The target was a thioredoxin from Alistipes, a member of the family of small redox proteins that carry a WCGPC active-site motif. The binding site took in that motif and the loops beside it, and the binder was a nanobody of 115 residues. Every structure and outcome below was computed, and none was measured in an assay.

Target sequence: MKDFDKIIWRDAVTLADFFATWCGPCQAMVPVIDRFQTEMNGRADVYRIDVDDPDMLEIVRRYNISSVPTLVIFRRGEVLWRRSGLIGYRELREAFDTIEQREHAVHH

Starting nanobody: QVQLVESGGALVQPGGSLRLSCAASGFTLSNYPQRWYRQAPGKEREWVAGMSASGRFKSYEDSVKGRFTISRDDARNTVYLQMNSLKPEDTAVYYCNVQRGRDYWGQGTQVTVSS

Backbone model:
């Protein structure tokens, strides 16, 4: 939990996958997230949060996670993007590319 | 002995509503996540809805979102599936499921949506 706060405050982009083990669509997201992590090759960090983990309760409440799966992209402590529900790799990649381009323009 | 017993399946008209029940015995239902599945003739069993042990999180298959609601009555050790705006494609045998070391299934309850 405390380590998660340190992770999202970095300059690196973090994709957080809020999931539950009993959630059918969450299982379908696994290959999408794995592909994303592989294709990013270090350009983004991927972090998976089990919403039933008591240590994650504060984070789940802070960011108003009310459904699973929920994906959130963080950088420098800010939520840059979020999406609830099952999505495909193309949609996730397009969202990331748009965010990365926008963050590059803002911070130059 | 661990047992799950579904009930409440019926024949209903399109647009109708139905509440399924799954009574658990031999264990405390709220210690484990609960799931509802369904299986139409000639099709594989598919996940419909799930709820965390705490009841804080619920999740639904896209085709039932906004129409179905999972809930639980801890005093009765029973999980429910409220089904509204029923459609012919909801016709299936509905099963409740709990994973407690292994998967436990009820016997299923038939829901038929037909005019």
């Amino acid at each position: 939990m405390k380590d998660f706060d340190k992770i999202i405050w970095r300059d690196a982009v973090t994709l957080a996958d809020f999931f539950a083990t009993w959630c059918g669509p969450c299982q379908a997201m696994v290959p999408v997230i794995d592909r994303f992590q592989t294709e990013m090759n270090g350009r983004a960090d991927v972090y998976r949060i089990d919403v039933d983990d008591p240590d994650m309760l504060e984070i789940v409440r802070r960011y108003n996670i009310s459904s699973v799966p929920t994906l959130v992209i963080f950088r420098r402590g800010e939520v840059l993007w979020r999406r609830s529900g099952l999505i495909g790799y193309r949609e996730l990649r397009e969202a990331f590319d748009t965010i990365e381009q926008r963050e590059h323009a803002v911070h130059h | 002995q661990v047992q799950l017993v579904e009930s409440g399946g019926a024949l209903v008209q399109p647009g109708g509503s139905l509440r399924l029940s799954c009574a658990a015995s031999g264990f405390t239902l709220s210690n484990y996540p609960q799931r509802w599945y369904r299986q139409a003739p000639g099709k594989e069993r598919e996940w419909v809805a799930g709820m965390s042990a705490s009841g804080r999180f619920k999740s639904y298959e896209d085709s039932v979102k906004g129409r179905f609601t999972i809930s639980r009555d801890d005093a009765r050790n029973t999980v429910y599936l409220q089904m509204n705006s029923l459609k012919p494609e909801d016709t299936a045998v509905y099963y409740c499921n709990v994973q407690r070391g292994r998967d436990y299934w009820g016997q299923g309850t038939q829901v038929t949506v037909s005019s």

Residues are numbered sequentially along each chain, not by an antibody scheme. In the starting model, the nanobody's P33 and R35 in CDR1 and S52, F57 and S59 in CDR2 gathered around target W22. Framework W47 hydrogen-bonded to the backbone of that tryptophan and lay against target C23, G24 and P25. Each step was made on the best design so far, the baseline, and judged against it.

The first step changed K to Y at position 58, where the lysine only grazed target W22. Our model suggested that this greatly enhanced recognition of the target, and it became the baseline. Y58 made backbone-to-backbone hydrogen bonds with target S66 and V68, formed a further hydrogen bond to S66, and rested against S66 and S67. The nanobody's S59 also gained packing with target V68. The ring probably covered the target loop in a way that steadied the pairing of the two backbones.

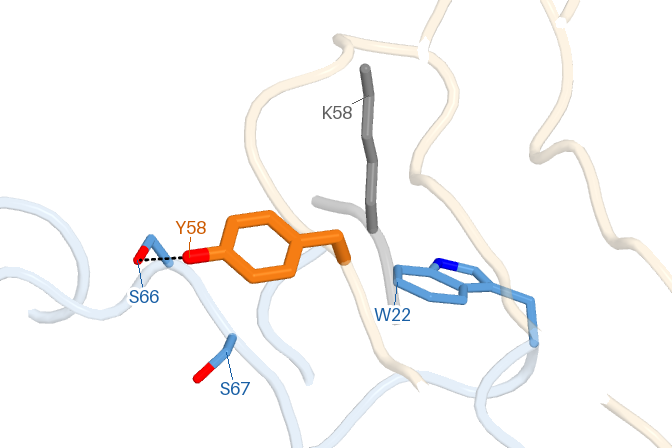
K to Y at position 58 near target W22, S66 and S67, with the old side chain in gray, the new one in orange and target residues in blue. Throughout, dashed lines are the polar contacts of just the one model drawn; a bond that most other predictions lack is treated as absent in the text.

Step two changed R to Y at position 35, whose arginine leaned on target W22. With this substitution in place, predicted binding fell sharply, and R35 stayed. The variant could not be placed reliably on the target. A rigid ring may have been hard to fit beside the tryptophan where a flexible chain could bend away.

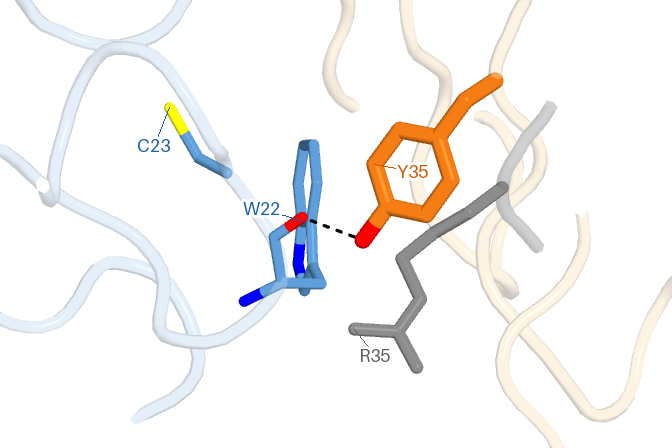
R to Y at position 35, with target W22 and C23.

Step three combined R to M at position 35, F to M at 57 and Y to G at 58. R35 had touched target W22, F57 had lain against W22, V51, V60, I65 and S66, and Y58 had paired with the S66 to V68 loop. The bottom line was much poorer predicted binding, and the set was dropped. M35 still met W22, while M57 traded V60 for S67 and V68. G58 kept the backbone hydrogen bonds but lost the tyrosine's other contacts, a plausible cost, though the three substitutions could not be separated.

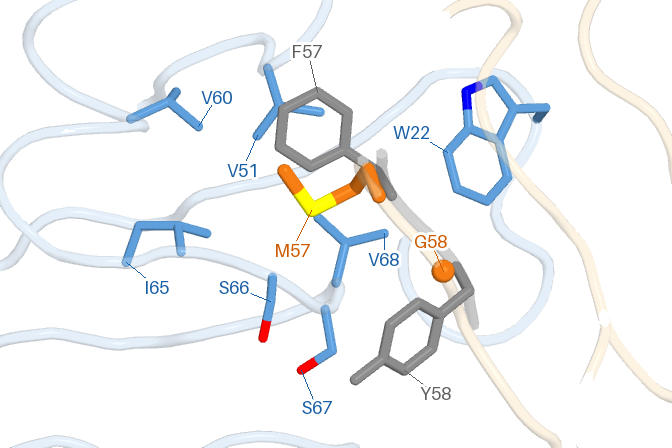
F to M at position 57 and Y to G at 58, with target W22, V51, V60 and I65 to V68.

Step four changed P to W at position 33 and R to E at 56. The proline had sat against target W22, and the arginine near the like charge of target R61. By the prediction, this variant probably bound far less strongly, and it was discarded. No dependable complex emerged. Glutamate should suit a neighboring arginine, so I suspected crowding by the new tryptophan, but neither was tested alone.

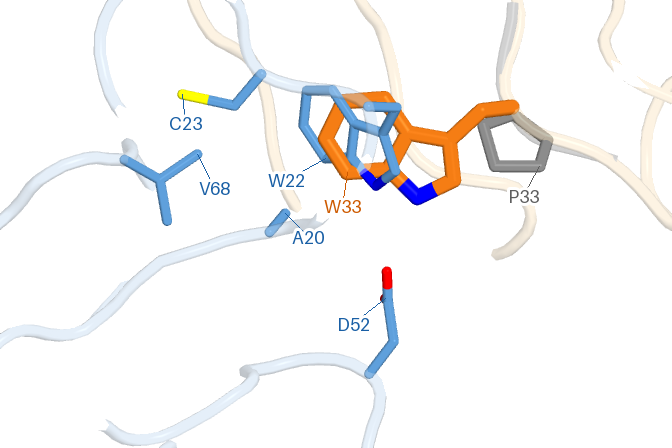
P to W at position 33, laid onto the earlier pose, with target A20, W22, C23, D52 and V68.

Step five changed M to G at position 51 and S to M at 59. M51 had only brushed target W22, whereas S59 touched W22, C23 and V68 and hydrogen-bonded to the V68 backbone. With both made, binding was predicted to be much poorer, so the baseline held. The model found no convincing arrangement. Methionine lacks serine's hydroxyl and needs more room, and glycine at 51 may also have loosened CDR2.

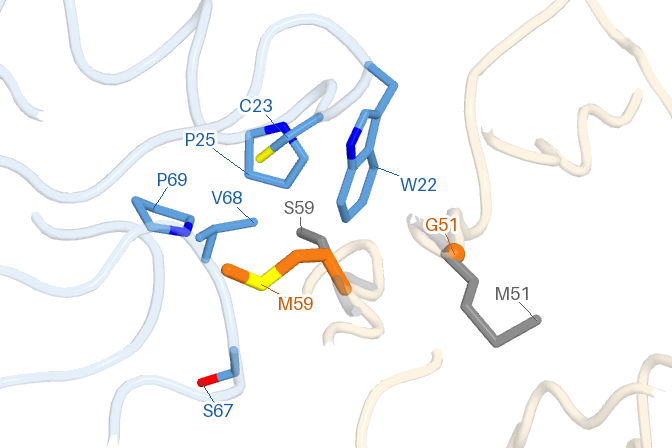
S to M at position 59 and M to G at 51, laid onto the earlier pose, with target W22, C23, P25 and S67 to P69.

Step six changed M to L at position 51, S to G at 52 and F to I at 57. M51 had skimmed target W22, S52 had pressed against it, and F57 had reached from W22 to V51, V60, I65 and S66. Taken together, the modelled variant might well bind more tightly than the baseline, and all three were carried forward. L51 and G52 made only light contact with W22. I57 kept W22, V51 and S66 and exchanged V60 and I65 for S67 and V68. A compact branched side chain, with more room next door, may have fitted better between the tryptophan and the loop, but the credit belonged to the set.

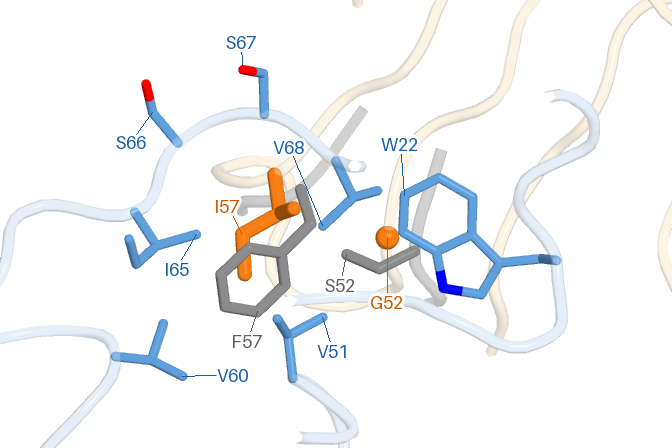
F to I at position 57 and S to G at 52, with target W22, V51, V60 and I65 to V68.

Step seven changed P to V at position 33, L to I at 51 and S to Y at 59. P33 had rested on target W22, L51 had grazed it, and S59 had met C23 and V68 while bonding to the V68 backbone. Our model suggested that the combination severely hindered recognition, and it was not kept. The binding position was uncertain. A large side chain at 59 was again a suspect, though the other two could have contributed.

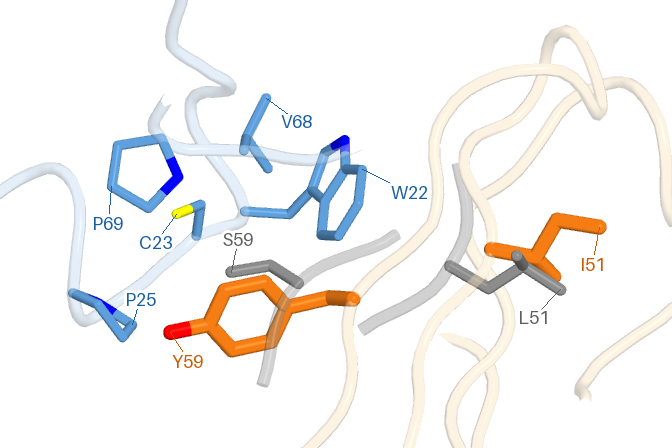
S to Y at position 59 and L to I at 51, with target W22, C23, P25, V68 and P69.

Step eight changed G to A at position 52 and I to L at 57. The glycine had lightly touched target W22, and the isoleucine had lodged among W22, V51 and S66 to V68. With these in place, computed binding dropped steeply, and both were rejected. There was no trustworthy pose to inspect. Such small changes pointed to a shape-sensitive fit, although size at 52 could not be the whole story, since serine had been accommodated earlier.

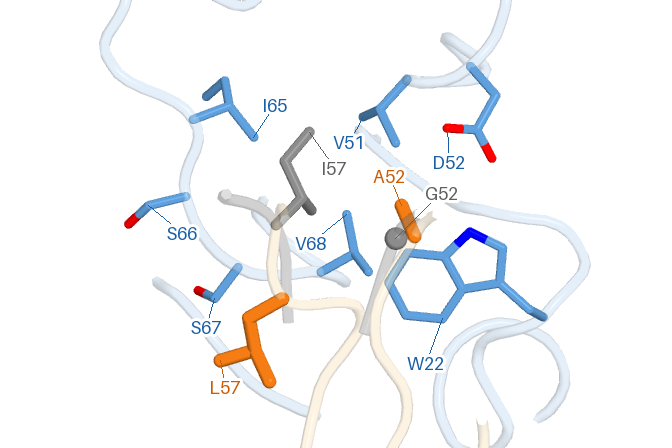
I to L at position 57 and G to A at 52, laid onto the earlier pose, with target W22, V51, D52 and I65 to V68.

Step nine changed G to S at position 50, G to V at 52 and I to S at 57. Both glycines had skirted target W22, while I57 had bridged it to V51 and the S66 to V68 loop. The verdict was much poorer predicted binding, leaving the baseline unchanged. The nanobody took a different pose, with V52 against target D34 and Q37, S57 against T38, and S50 making no stable contact. Adding bulk beside the tryptophan while removing a hydrophobic side chain probably spoiled the original fit.

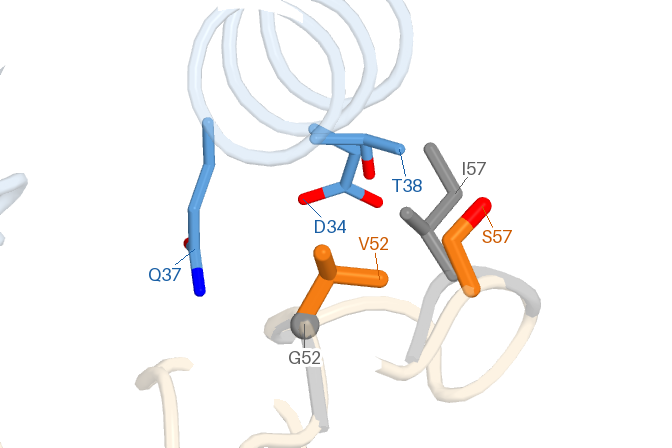
I to S at position 57 and G to V at 52, with the old binder laid onto the new pose near target D34, Q37 and T38.

Step ten changed Q to T at position 34 and R to V at 35. The glutamine had no lasting contact with the target, and the arginine lay against target W22. This variant probably bound more strongly, according to the model, and it became the baseline. T34 likewise stayed clear of the target, and V35 only just reached W22, so the contacts did not explain the gain. Removing a long charged side chain from beside the tryptophan may have helped, as may placing two β-branched residues in a strand.

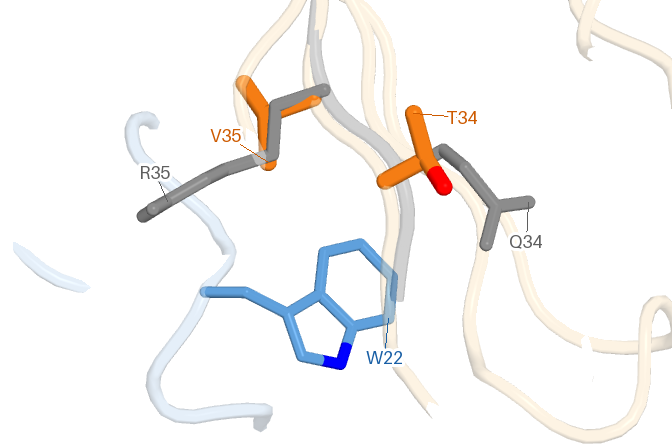
R to V at position 35 and Q to T at 34, with target W22.

Step eleven changed G to Y at position 52, at the edge of target W22. With that substitution, binding was expected to be far poorer, and glycine was retained. The model could not settle on a complex. This single change suggested that the slight contact at 52 did not mean there was room for a ring.

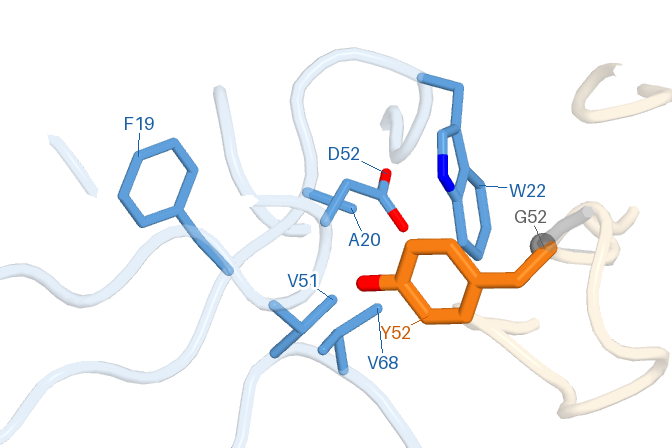
G to Y at position 52, laid onto the earlier pose, with target F19, A20, W22, V51, D52 and V68.

Step twelve changed Y to L at position 58 and S to T at 59. Y58 had covered target S66 and S67 and paired with the backbone of S66 and V68, while S59 had touched C23 and bonded to the V68 backbone. As modelled, the pair might well bind far less tightly than the baseline, and it was set aside. T59 preserved the serine's contacts and added target P25. L58 kept only the backbone bond to S66, which made the loosened grip on the loop the likelier cause.

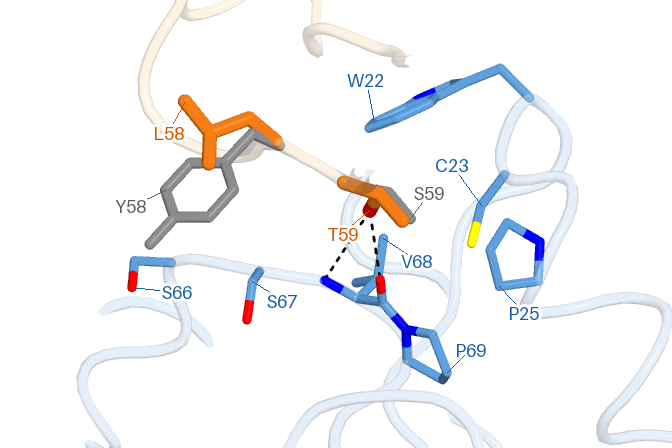
S to T at position 59 and Y to L at 58, with target W22, C23, P25 and S66 to P69.

Step thirteen changed R to G at position 56, Y to E at 58 and S to G at 59. R56 had been near target R61, and the other two had held the S66 to V68 loop. Our model suggested that recognition was badly hindered, and none was adopted. No reliable pose was found. Any relief of charge repulsion was presumably outweighed by losing the ring and the serine hydroxyl, or by a floppier CDR2.

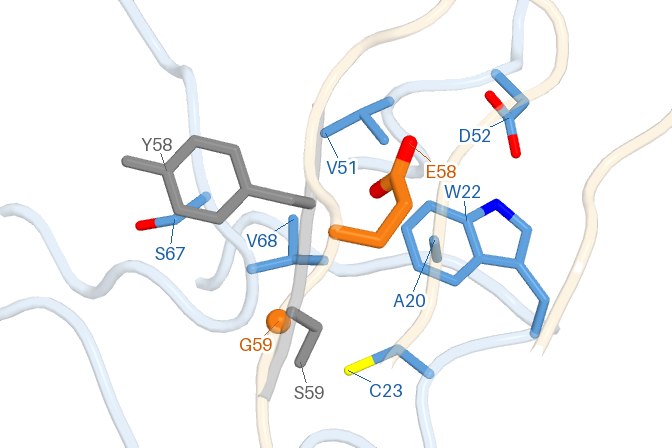
Y to E at position 58 and S to G at 59, laid onto the earlier pose, with target A20, W22, C23, V51, D52, S67 and V68.

Step fourteen changed R to Q at position 56, I to T at 57 and Y to N at 58. The old residues had, respectively, neighbored target R61, bridged W22 and V51 to the loop, and covered S66 and S67. With these in place, predicted binding fell, and the baseline stood. Q56 brushed S66, T57 kept the isoleucine's partners except V51, and N58 kept the backbone bonds without the packing. The nanobody's S59 regained target W22, but the lost nonpolar surface probably mattered more.

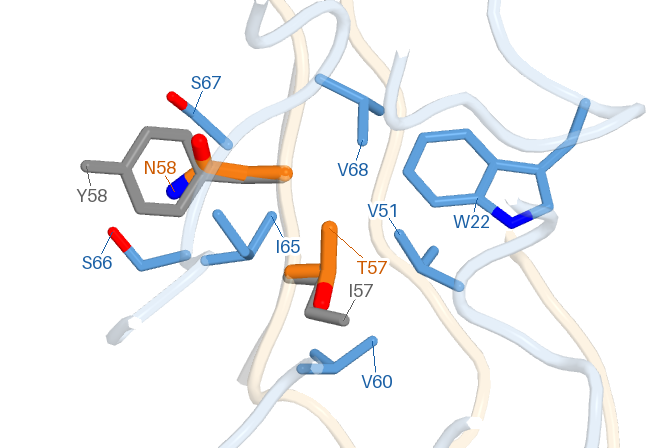
I to T at position 57 and Y to N at 58, with target W22, V51, V60 and I65 to V68.

Step fifteen restored two starting residues, with I to F at position 57 and Y to K at 58. I57 had touched target W22, V51 and S66 to V68, and Y58 had lain along that loop. The upshot was much poorer predicted binding, so neither stayed. F57 returned to V60 and I65 at the expense of S67 and V68, and the nanobody's S59 again met W22. K58 made both backbone bonds but lacked the tyrosine's packing, which suggested that backbone pairing alone was not enough.

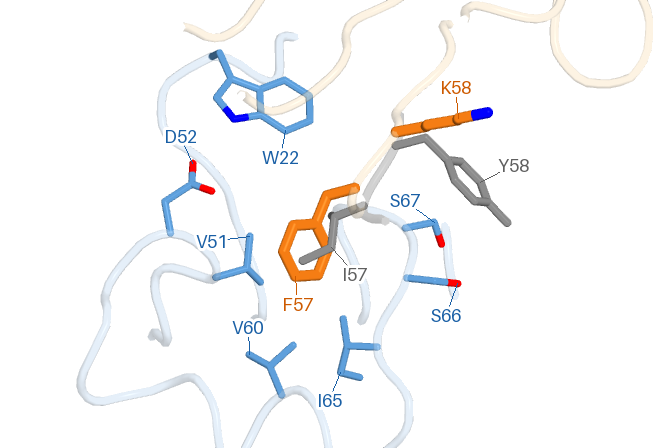
I to F at position 57 and Y to K at 58, with target W22, V51, D52, V60 and I65 to S67.

Step sixteen changed L to M at position 51 and I to F at 57, where leucine had grazed target W22 and isoleucine had reached across to S67 and V68. The model indicated that this variant probably bound less strongly, and it was not retained. M51 made the same faint contact, while F57 again shifted toward V60 and I65. This supported the L51 and I57 pairing, and the milder loss than in step fifteen was consistent with Y58 being kept.

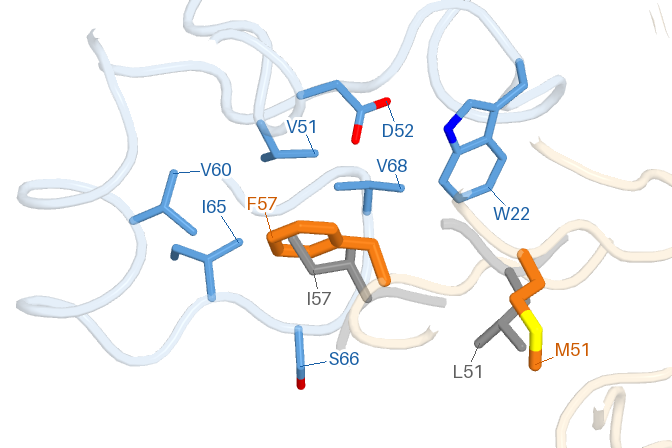
I to F at position 57 and L to M at 51, with target W22, V51, D52, V60, I65, S66 and V68.

Step seventeen changed G to Y at position 50, another glycine just touching target W22. With this made, binding was predicted to be much poorer, and G50 remained. Y50 met target A20, W22 and V68 and hydrogen-bonded to D52, which the nanobody's P33 and A53 now also contacted. However, I57 lost W22 and picked up target V60. The ring seemed to have won its contacts by displacing a better arrangement around the tryptophan.

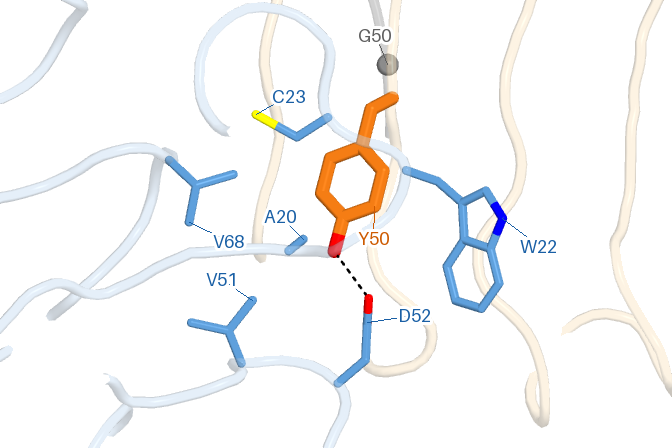
G to Y at position 50, with target A20, W22, C23, V51, D52 and V68.

Step eighteen changed G to L at position 52 and Y to L at 58, replacing the glycine beside target W22 and the tyrosine on the S66 to V68 loop. In the prediction, this variant might well bind far less tightly than the baseline, and it was discarded. It had no credible pose. Crowding at 52 and the missing ring at 58 both fitted earlier results.

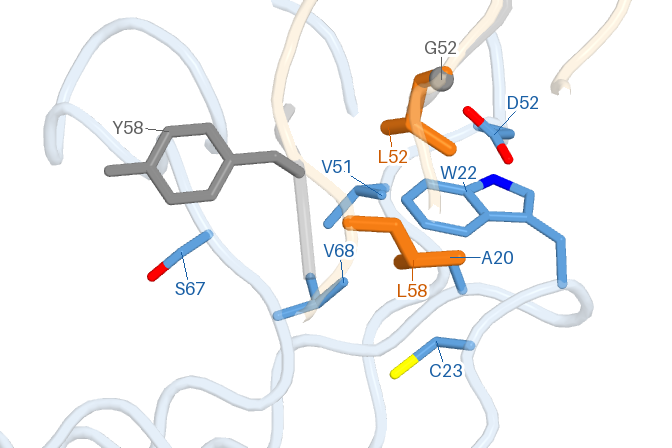
Y to L at position 58 and G to L at 52, laid onto the earlier pose, with target A20, W22, C23, V51, D52, S67 and V68.

The best design overall was the one from step ten, carrying T34, V35, L51, G52, I57 and Y58. It was predicted to bind far better than the start, with a confidently modelled interface.

Final nanobody: QVQLVESGGALVQPGGSLRLSCAASGFTLSNYPTVWYRQAPGKEREWVAGLGASGRIYSYEDSVKGRFTISRDDARNTVYLQMNSLKPEDTAVYYCNVQRGRDYWGQGTQVTVSS

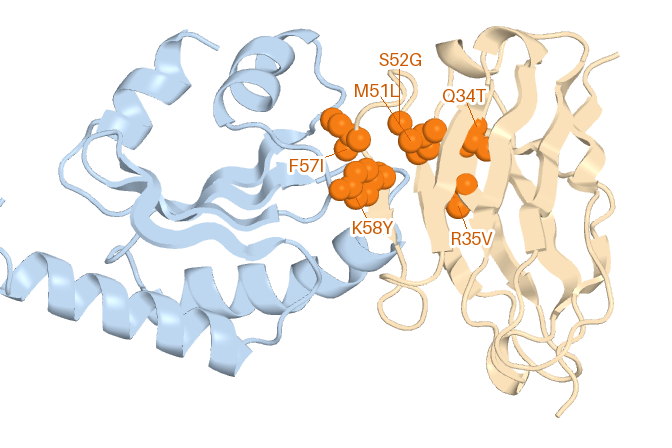
The whole final complex, with the target in pale blue, the binder in pale orange and side chains that differ from the start as orange spheres.

The predictions favored a binder that cradled target W22 and paired its backbone with the target's S66 to V68 loop. On the nanobody, positions 57 to 59 carried much of that interface: isoleucine at 57 to span target W22, V51 and the loop, tyrosine at 58 to cover S66 and S67, and a small hydroxyl-bearing residue at 59 to bond to the V68 backbone. Y58 was the only gain shown by a single substitution. P33 and W47 completed the cradle, although W47 was never varied.

Around the tryptophan, the predictions favored leaving room, with glycine at 50 and 52, leucine at 51, and valine at 35 alongside T34. They argued against tyrosine at 35, 50 or 52, and, from combined substitutions only, against bulk at 33 or 59 and polar residues at 57. No variant that gave up Y58 improved. The like charges of nanobody R56 and target R61 remained an open question, because R56 was never changed on its own.